Mutating a minibinder against a Lactobacillus ABC system middle component

The target was the middle component of a three component ABC system from Lactobacillus, or possibly one domain of it.

Target sequence: MEKWNRRPDEVKYLLNPAFCGLLIYTVVDEYIKKTKRTFPFSLSYLILPLILPDDIRNSIDRTKYFSRWVQKNSSQLISFSRVAKALVPFTNETIEFLLQSSSIDLTSKGSFDVRSNALRKNINDSELKDFMNKARQIGRWFAENNDVTSIYICLGVRP

Starting binder sequence: MSKRRKKRILRRFFRYLKYALIFFGLPDLEDLISRFSDAIESTDDDDIDDVIEKILDDLLEFLYKNNSIFKGNKFVFIITIFRRLKRIVDD

Predicted starting complex, target first:
């Protein structure tokens, strides 16, 4: 958690449930577009720890397979399990926001569907544009990797 | 936390919040949040705590005046913003 502890200001301003909700929604929406299936609930807990830490987010690129990207960037991911655990309450709050705002629905099988929402395309803020592009890449990786357990194993996280 | 650091954090907080409001289709809150963002931008570093307290008071007043028209999503949104701002002030 060394890098996490050294970045409290960035975390504080990014732990806005609306902003984090935008990030999670974007990942879920991209996954559904690519797979034509609803988004597995447990994968939502991996989104914020992948995208909020600067060093991890800055390493996100257009590598096609998630496992290959993880292999290339294993040094940035050493603390991932601890960061993911620390972010569980914020992910829970963000999911609650998305459900209460009717942006997503929880299905009887424990997965998410999206409600139709007009995504804004004209983003002039380069940092925000980068967040959105990285969220879409995470969505594509989850869609291509096809299995929740294999994604968790890649990241060294126990389900 | 220093007053300069509080102002920097809140500037970014409101900037991304305004964008998220448009994305989630909450435009009736946009004017309120824009006024808060403008107040943060225009204040001196030394006055930031006073501005934050005014913002918190305005949020509470907005909730009281609009209680009958709030649905769950708008209410949760405002309460969550209030809690985050209060945490920033108290740090």
């Amino acid at each position: 958690m060394e890098k996490w502890n050294r970045r409290p200001d960035e975390v504080k301003y990014l732990l806005n449930p609306a902003f984090c909700g935008l990030l999670i929604y974007t990942v879920v929406d991209e996954y559904i577009k690519k797979t034509k299936r609803t988004f597995p609930f447990s994968l939502s807990y991996l989104i914020l720890p992948l995208i909020l830490p600067d060093d991890i987010r800055n390493s996100i690129d257009r590598t096609k397979y998630f496992s290959r990207w993880v292999q290339k960037n294993s040094s940035q991911l050493i603390s991932f399990s601890r960061v993911a655990k620390a972010l569980v309450p914020f992910t829970n709050e963000t999911i609650e926001f998305l459900l209460q705002s009717s942006s997503i629905d929880l299905t009887s099988k424990g997965s998410f569907d999206v409600r139709s929402n007009a995504l804004r395309k004209n983003i002039n803020d380069s940092e925000l544009k980068d967040f959105m592009n990285k969220a879409r890449q995470i969505g594509r990786w989850f869609a291509e990797n096809n299995d929740v357990t294999s994604i968790y194993i890649c990241l060294g996280v126990r389900p | 936390m220093s007053k300069r650091r509080k102002k920097r954090i809140l500037r970014r907080f409101f900037r991304y919040l305004k964008y998220a409001l448009i994305f989630f289709g909450l435009p009736d809150l946009e004017d309120l949040i824009s006024r808060f963002s403008d107040a943060i931008e225009s204040t001196d570093d030394d006055d930031i705590d006073d501005v934050i307290e005014k913002i918190l008071d305005d949020l509470l007043e907005f909730l009281y005046k609009n209680n009958s028209i709030f649905k769950g999503n708008k209410f949760v949104f405002i309460i969550t913003i209030f809690r985050r701002l209060k945490r920033i002030v108290d740090d």

Every structure here was predicted, and every verdict on binding was calculated from those modelled interfaces rather than measured.

We begin with the binder mutation Y19I, which decreased predicted affinity. In the binder's first helix, Y19 had rested against target I123 and L128. With isoleucine there, the model could not settle on a placement for the binder. Being hydrophobic was apparently not enough, and the reach or flat face of the ring may have mattered.

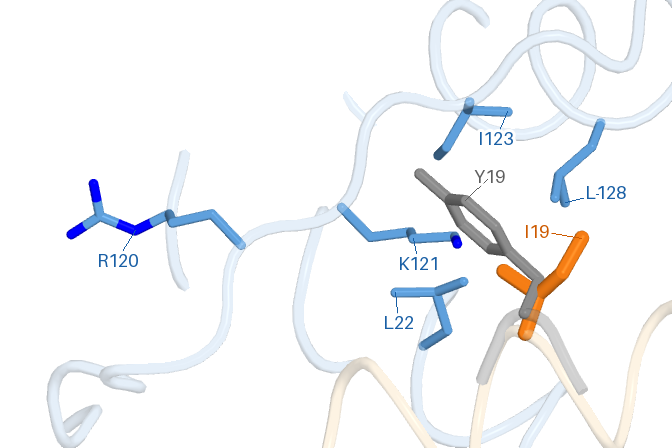
Y19I beside target I123 and L128, with the old side chain gray, the new one orange and target residues blue. Throughout, dashed lines are the polar contacts of just the one model drawn; the text goes by what most predictions agree on, which may be fewer bonds.

I9V, earlier in the same helix, left predicted affinity about level. The isoleucine had leaned on target D9, whereas valine, one carbon smaller, only grazed target D9 and Y13. That contact seemed to contribute little, and the parent sequence kept I9.

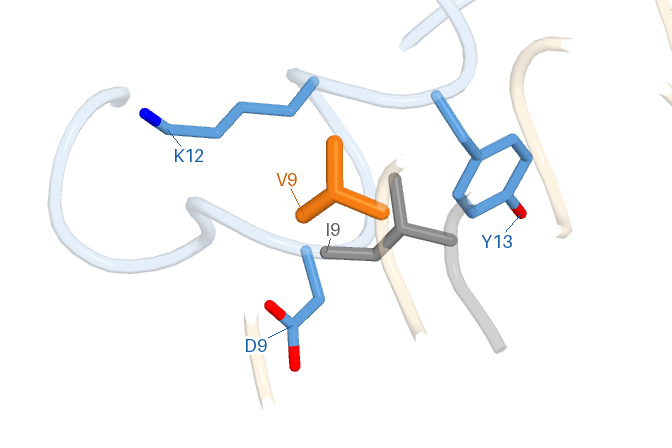
I9V with target D9, K12 and Y13.

R84Y, in the binder's fifth helix, made a mutant more likely to bind, by the model. Arginine had formed a salt bridge with target E93 and a hydrogen bond to the backbone of target L15. Tyrosine instead bonded to the backbone of target K12, while binder I22 and F24 lost their packing on target R120 and A18, respectively. So contacts alone hardly explain the gain, though a rigid ring may hold a hydrogen bond at less cost than a flexible arginine. This mutant became the parent sequence.

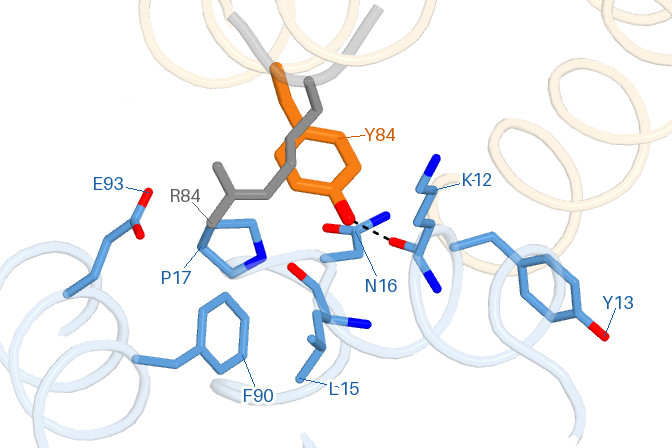
R84Y with target K12, L15 and E93.

With Y16W, predicted affinity decreased. Y16 had done two jobs from the first helix, packing against target Y13, L14, F19 and E127 and hydrogen bonding to that same E127. The mutant had no reliable docked structure. Tryptophan is bulkier and lacks the hydroxyl, so it may have suited neither job.

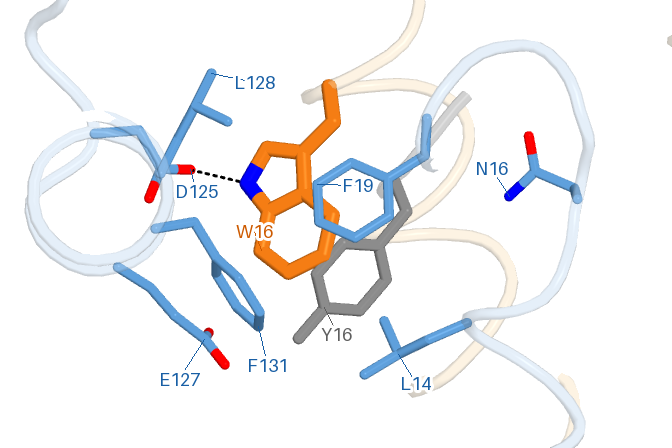
Y16W among target L14, F19 and E127.

R15K and F24P, together in the first helix, left the predicted likelihood of binding much the same. R15 had paired with target D125 and E127, and lysine kept only the E127 salt bridge. F24 had lain against target G21, L22, F97, L98 and S103, but the binder shifted and proline met target N117, A118 and L119. Binder Y19 gained a hydrogen bond to target E127, while binder I22 gained packing on target L22 and a backbone bond with target R120. These gains may have offset the losses. Neither mutation was kept.

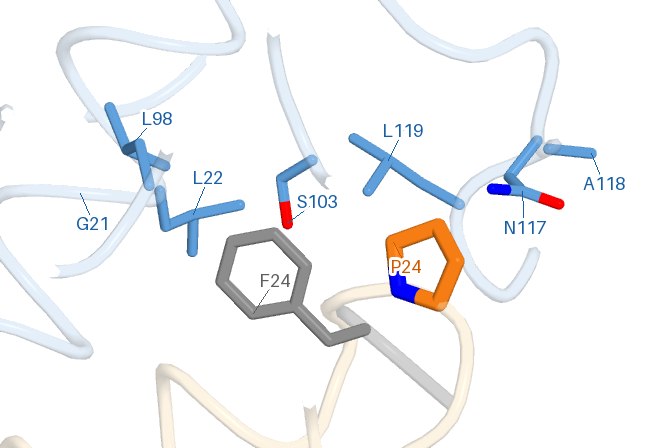
F24P with target L22, L98, N117 and L119.

The charge reversal R87E was less likely to bind, by the model. In the fifth helix, R87 had formed a salt bridge with target E93. Glutamate merely brushed target W4, and the bridge from binder R8 to target D9 also disappeared. Replacing a partner for E93 with a like charge plausibly accounted for the decline.

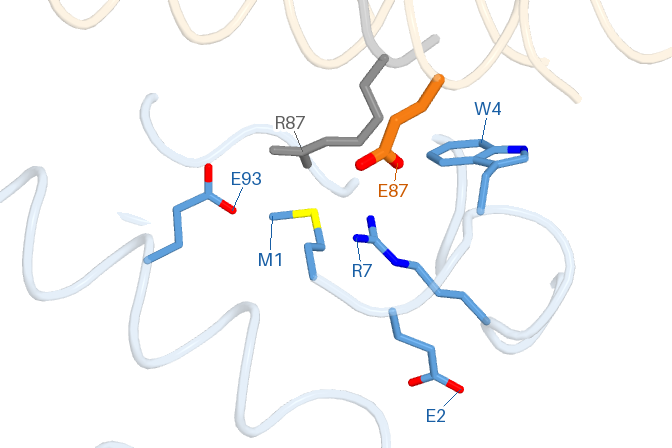
R87E near target W4 and E93.

Combining A20M with R87K decreased predicted affinity. A20, in the first helix, had sat against target A18, and R87 had paired with target E93; the mutant could not be placed with any certainty. Lysine preserved the charge, so crowding by methionine is a tempting explanation, but this pair could not separate the two effects.

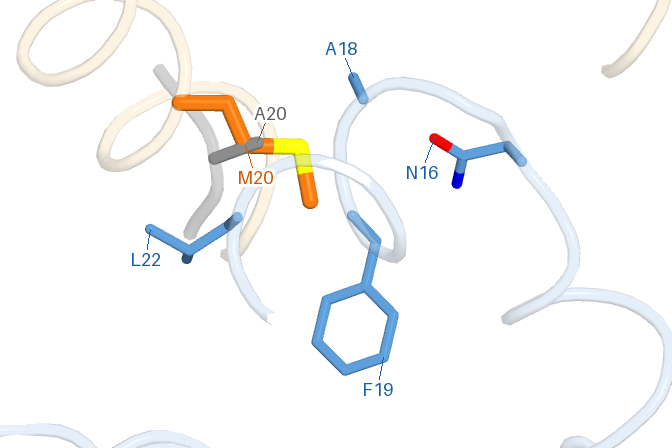
A20M with target N16, A18, F19 and L22.

Y19W made no real difference to predicted affinity. In this parent sequence, Y19 packed on target D125 and L128 and hydrogen bonded to D125. Tryptophan gave up that bond but spread across target F19, D125, E127 and L128. Recall that isoleucine had been costly here: an aromatic face seemed to be the common requirement. The tyrosine stayed.

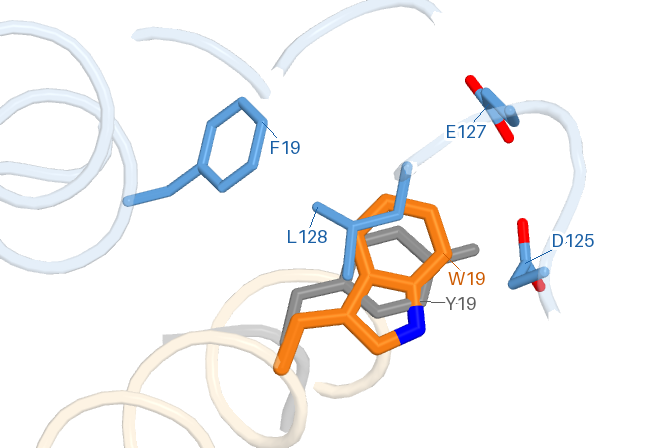
Y19W against target F19, D125, E127 and L128.

The mutant carrying A20Q and Y84H was far less likely to bind, by the model. The parent sequence had A20 against target A18 and Y84 bonded to the backbone of target K12, whereas the mutant yielded no trustworthy complex. Glutamine may have been too large, or histidine too short to reach that backbone, or both.

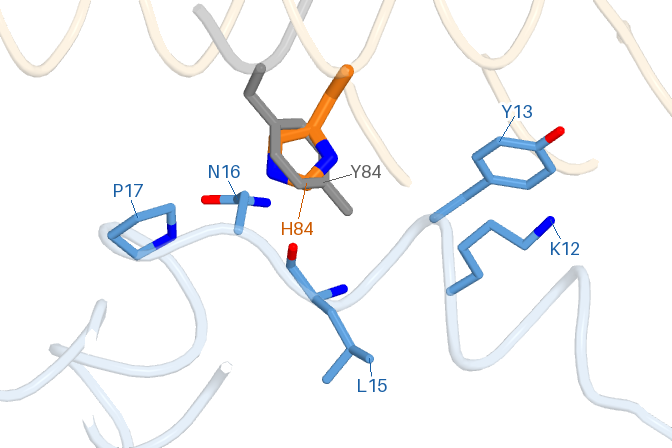
Y84H with target K12, Y13 and L15.

Predicted affinity decreased with Y16N. Asparagine can hydrogen bond, but it has neither the length that took tyrosine to target E127 nor a ring to lay on target Y13, L14 and F19. The docking became uncertain, as it had with tryptophan, suggesting that this site favored tyrosine's particular size and hydroxyl.

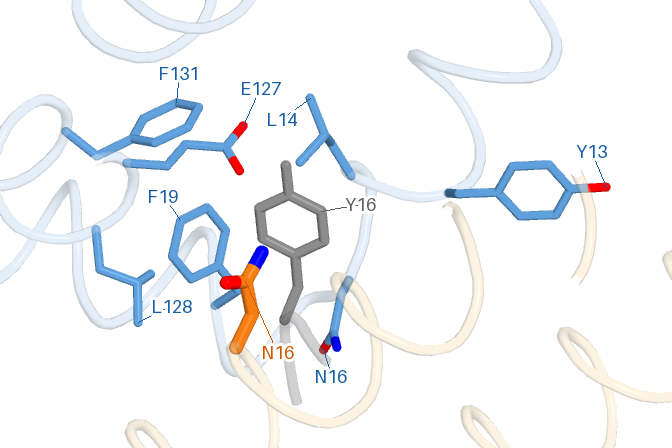
Y16N among target Y13, L14, F19 and E127.

A20W caused a large decrease in predicted affinity. Where alanine's methyl group had met target A18, there was now a double ring, and no dependable binding arrangement emerged. Notice that this mutation came alone. It suggested that there was little room here, which would also fit the mutants containing methionine and glutamine.

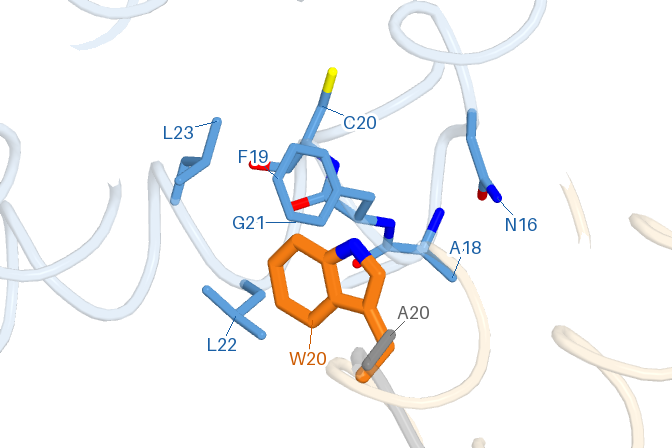
A20W laid onto the pose of the parent sequence, near target A18, F19 and L22.

Y19R decreased predicted affinity. Tyrosine had contacted target D125 and L128, and although arginine might have paired with the acidic D125, the model found no convincing fit. Again, ring packing seemed to matter, more so than an opposite charge.

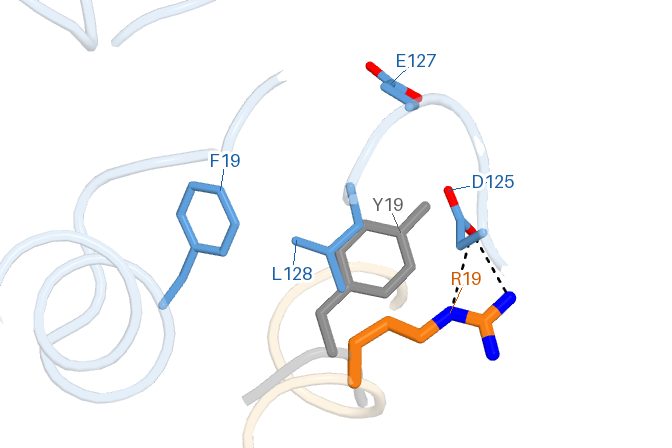
Y19R with target F19, D125, E127 and L128.

By the model, F24T was less likely to bind. Phenylalanine had covered the largely nonpolar patch of target G21, L22, F97, L98 and S103, and with threonine the binder's position was unresolved. A small polar side chain probably could not fill that patch. Proline had been tolerated here, but with a second mutation and a shifted binder.

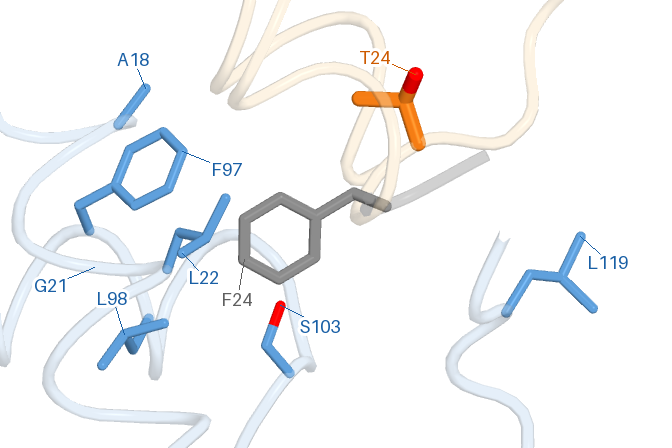
F24T laid onto the pose of the parent sequence, near target G21, L22, F97 and L98.

R15K with F23Q, both in the first helix, increased predicted affinity. Lysine again retained the salt bridge to target E127 and dropped the one to D125. At position 23, glutamine kept phenylalanine's packing on target L22 and M132 but traded target Y25 for I123. Binder I9 gained target K12, binder Y16 gained target F131, and binder Y19 bonded to target E127, although binder F24 lost target L98. The helix may have seated better, but neither mutation could take the credit alone. Both entered the parent sequence.

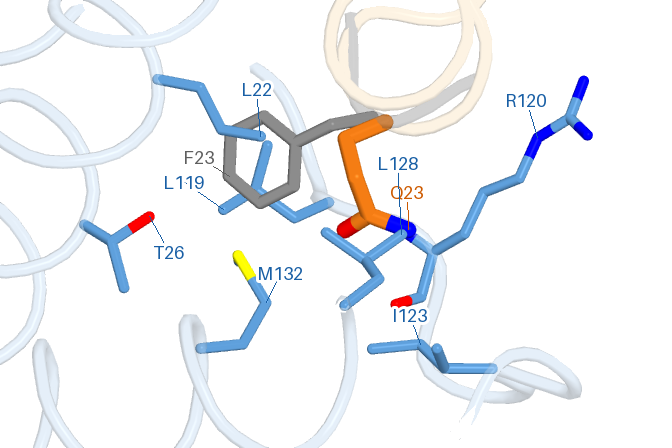
F23Q with target L22, I123 and M132.

The mutant with L17V and N73D was less likely to bind, by the model. In the first helix, leucine had only skimmed target N16 and A18, and valine skimmed just N16. At loop position 73, both side chains rested on target S101. Binder R12, K15 and Y16 gained contacts, but binder Y19 lost target F19 and D125, including its hydrogen bond to D125. That loss may have outweighed the gains, though which mutation caused it was unclear.

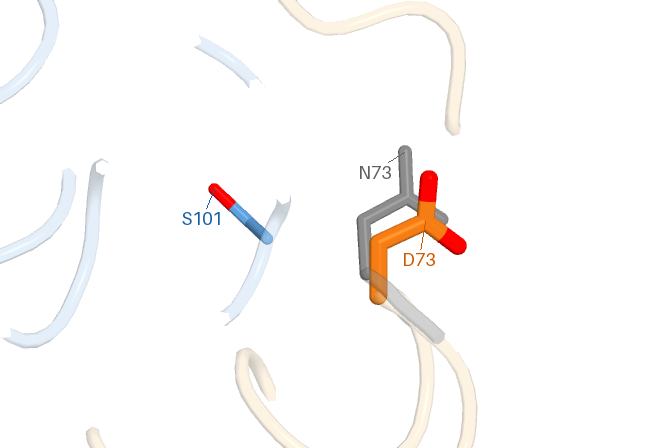
N73D beside target S101.

Predicted affinity increased with V76P, in the fifth helix. Proline lay against target F97, Q100 and S101, just as valine had. Binder Q23 gained target L128, while binder I9 and Y16 lost target K12 and F131, respectively. These contacts offer no clear explanation; perhaps proline stiffened the backbone near the start of the helix. It joined the parent sequence.

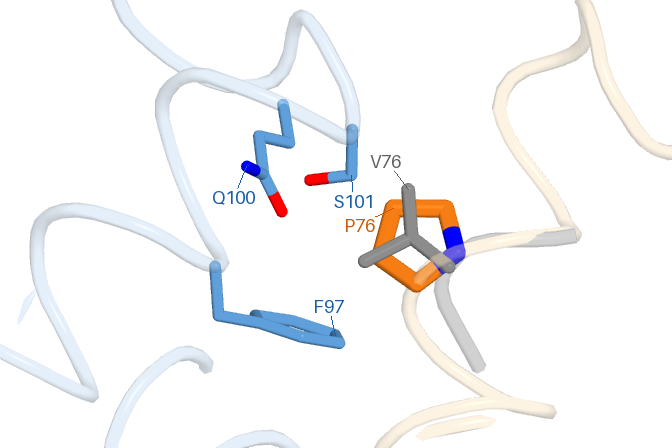
V76P against target F97, Q100 and S101.

One turn along, T80V was more likely to bind, by the model. Threonine had packed on target P17, and valine touched both P17 and F97. Exchanging a hydroxyl for a methyl preserves the shape, and it probably suited these nonpolar neighbors. This mutation was carried forward too.

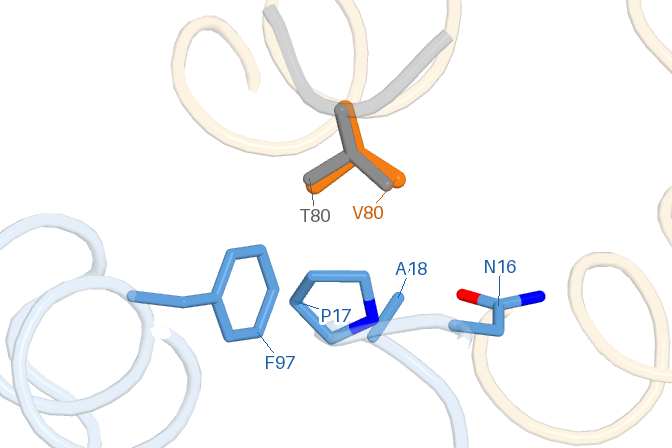
T80V with target P17 and F97.

E30A, in the second helix, decreased predicted affinity. Glutamate had only slight contact with target R120, and alanine had no lasting target contact. Binder R12 and K15 gained salt bridges, but binder F13 lost its backbone bond to target N16, and binder Y19 lost its hold on target D125. A loose attraction to R120 may have helped position the binder.

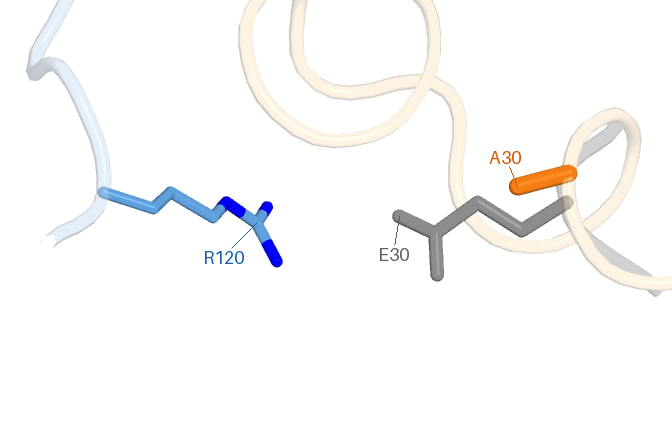
E30A near target R120.

The best design therefore carried R15K, F23Q, V76P, T80V and R84Y. By the model, it was far more likely to bind than the starting sequence, and its interface was confidently predicted.

Final binder sequence: MSKRRKKRILRRFFKYLKYALIQFGLPDLEDLISRFSDAIESTDDDDIDDVIEKILDDLLEFLYKNNSIFKGNKFPFIIVIFRYLKRIVDD

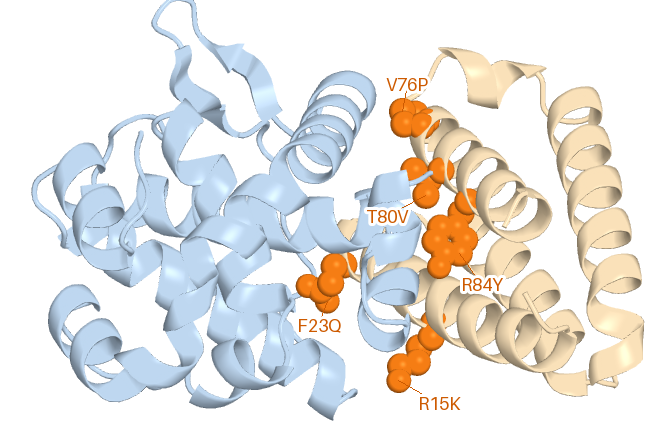
The final complex, with the target pale blue, the binder pale orange and side chains that differ from the start as orange spheres.

So what did the predictions favor against this target? On the binder's first helix, they favored tyrosine at 16 to pack on target Y13, L14 and F19 and bond to E127, and an aromatic at 19 against target D125 and L128. They favored a small alanine at 20 facing target A18, phenylalanine at 24 near target L22, and lysine at 15 together with glutamine at 23. On the fifth helix, they favored proline at 76 and valine at 80 against target F97, tyrosine at 84 reaching the backbone of target K12, and arginine at 87 opposite target E93. They disfavored bulk at 20, replacing either tyrosine at 16 or 19 with a nonaromatic residue, tryptophan at 16, threonine at 24, a negative charge at 87, and trimming the glutamate at 30.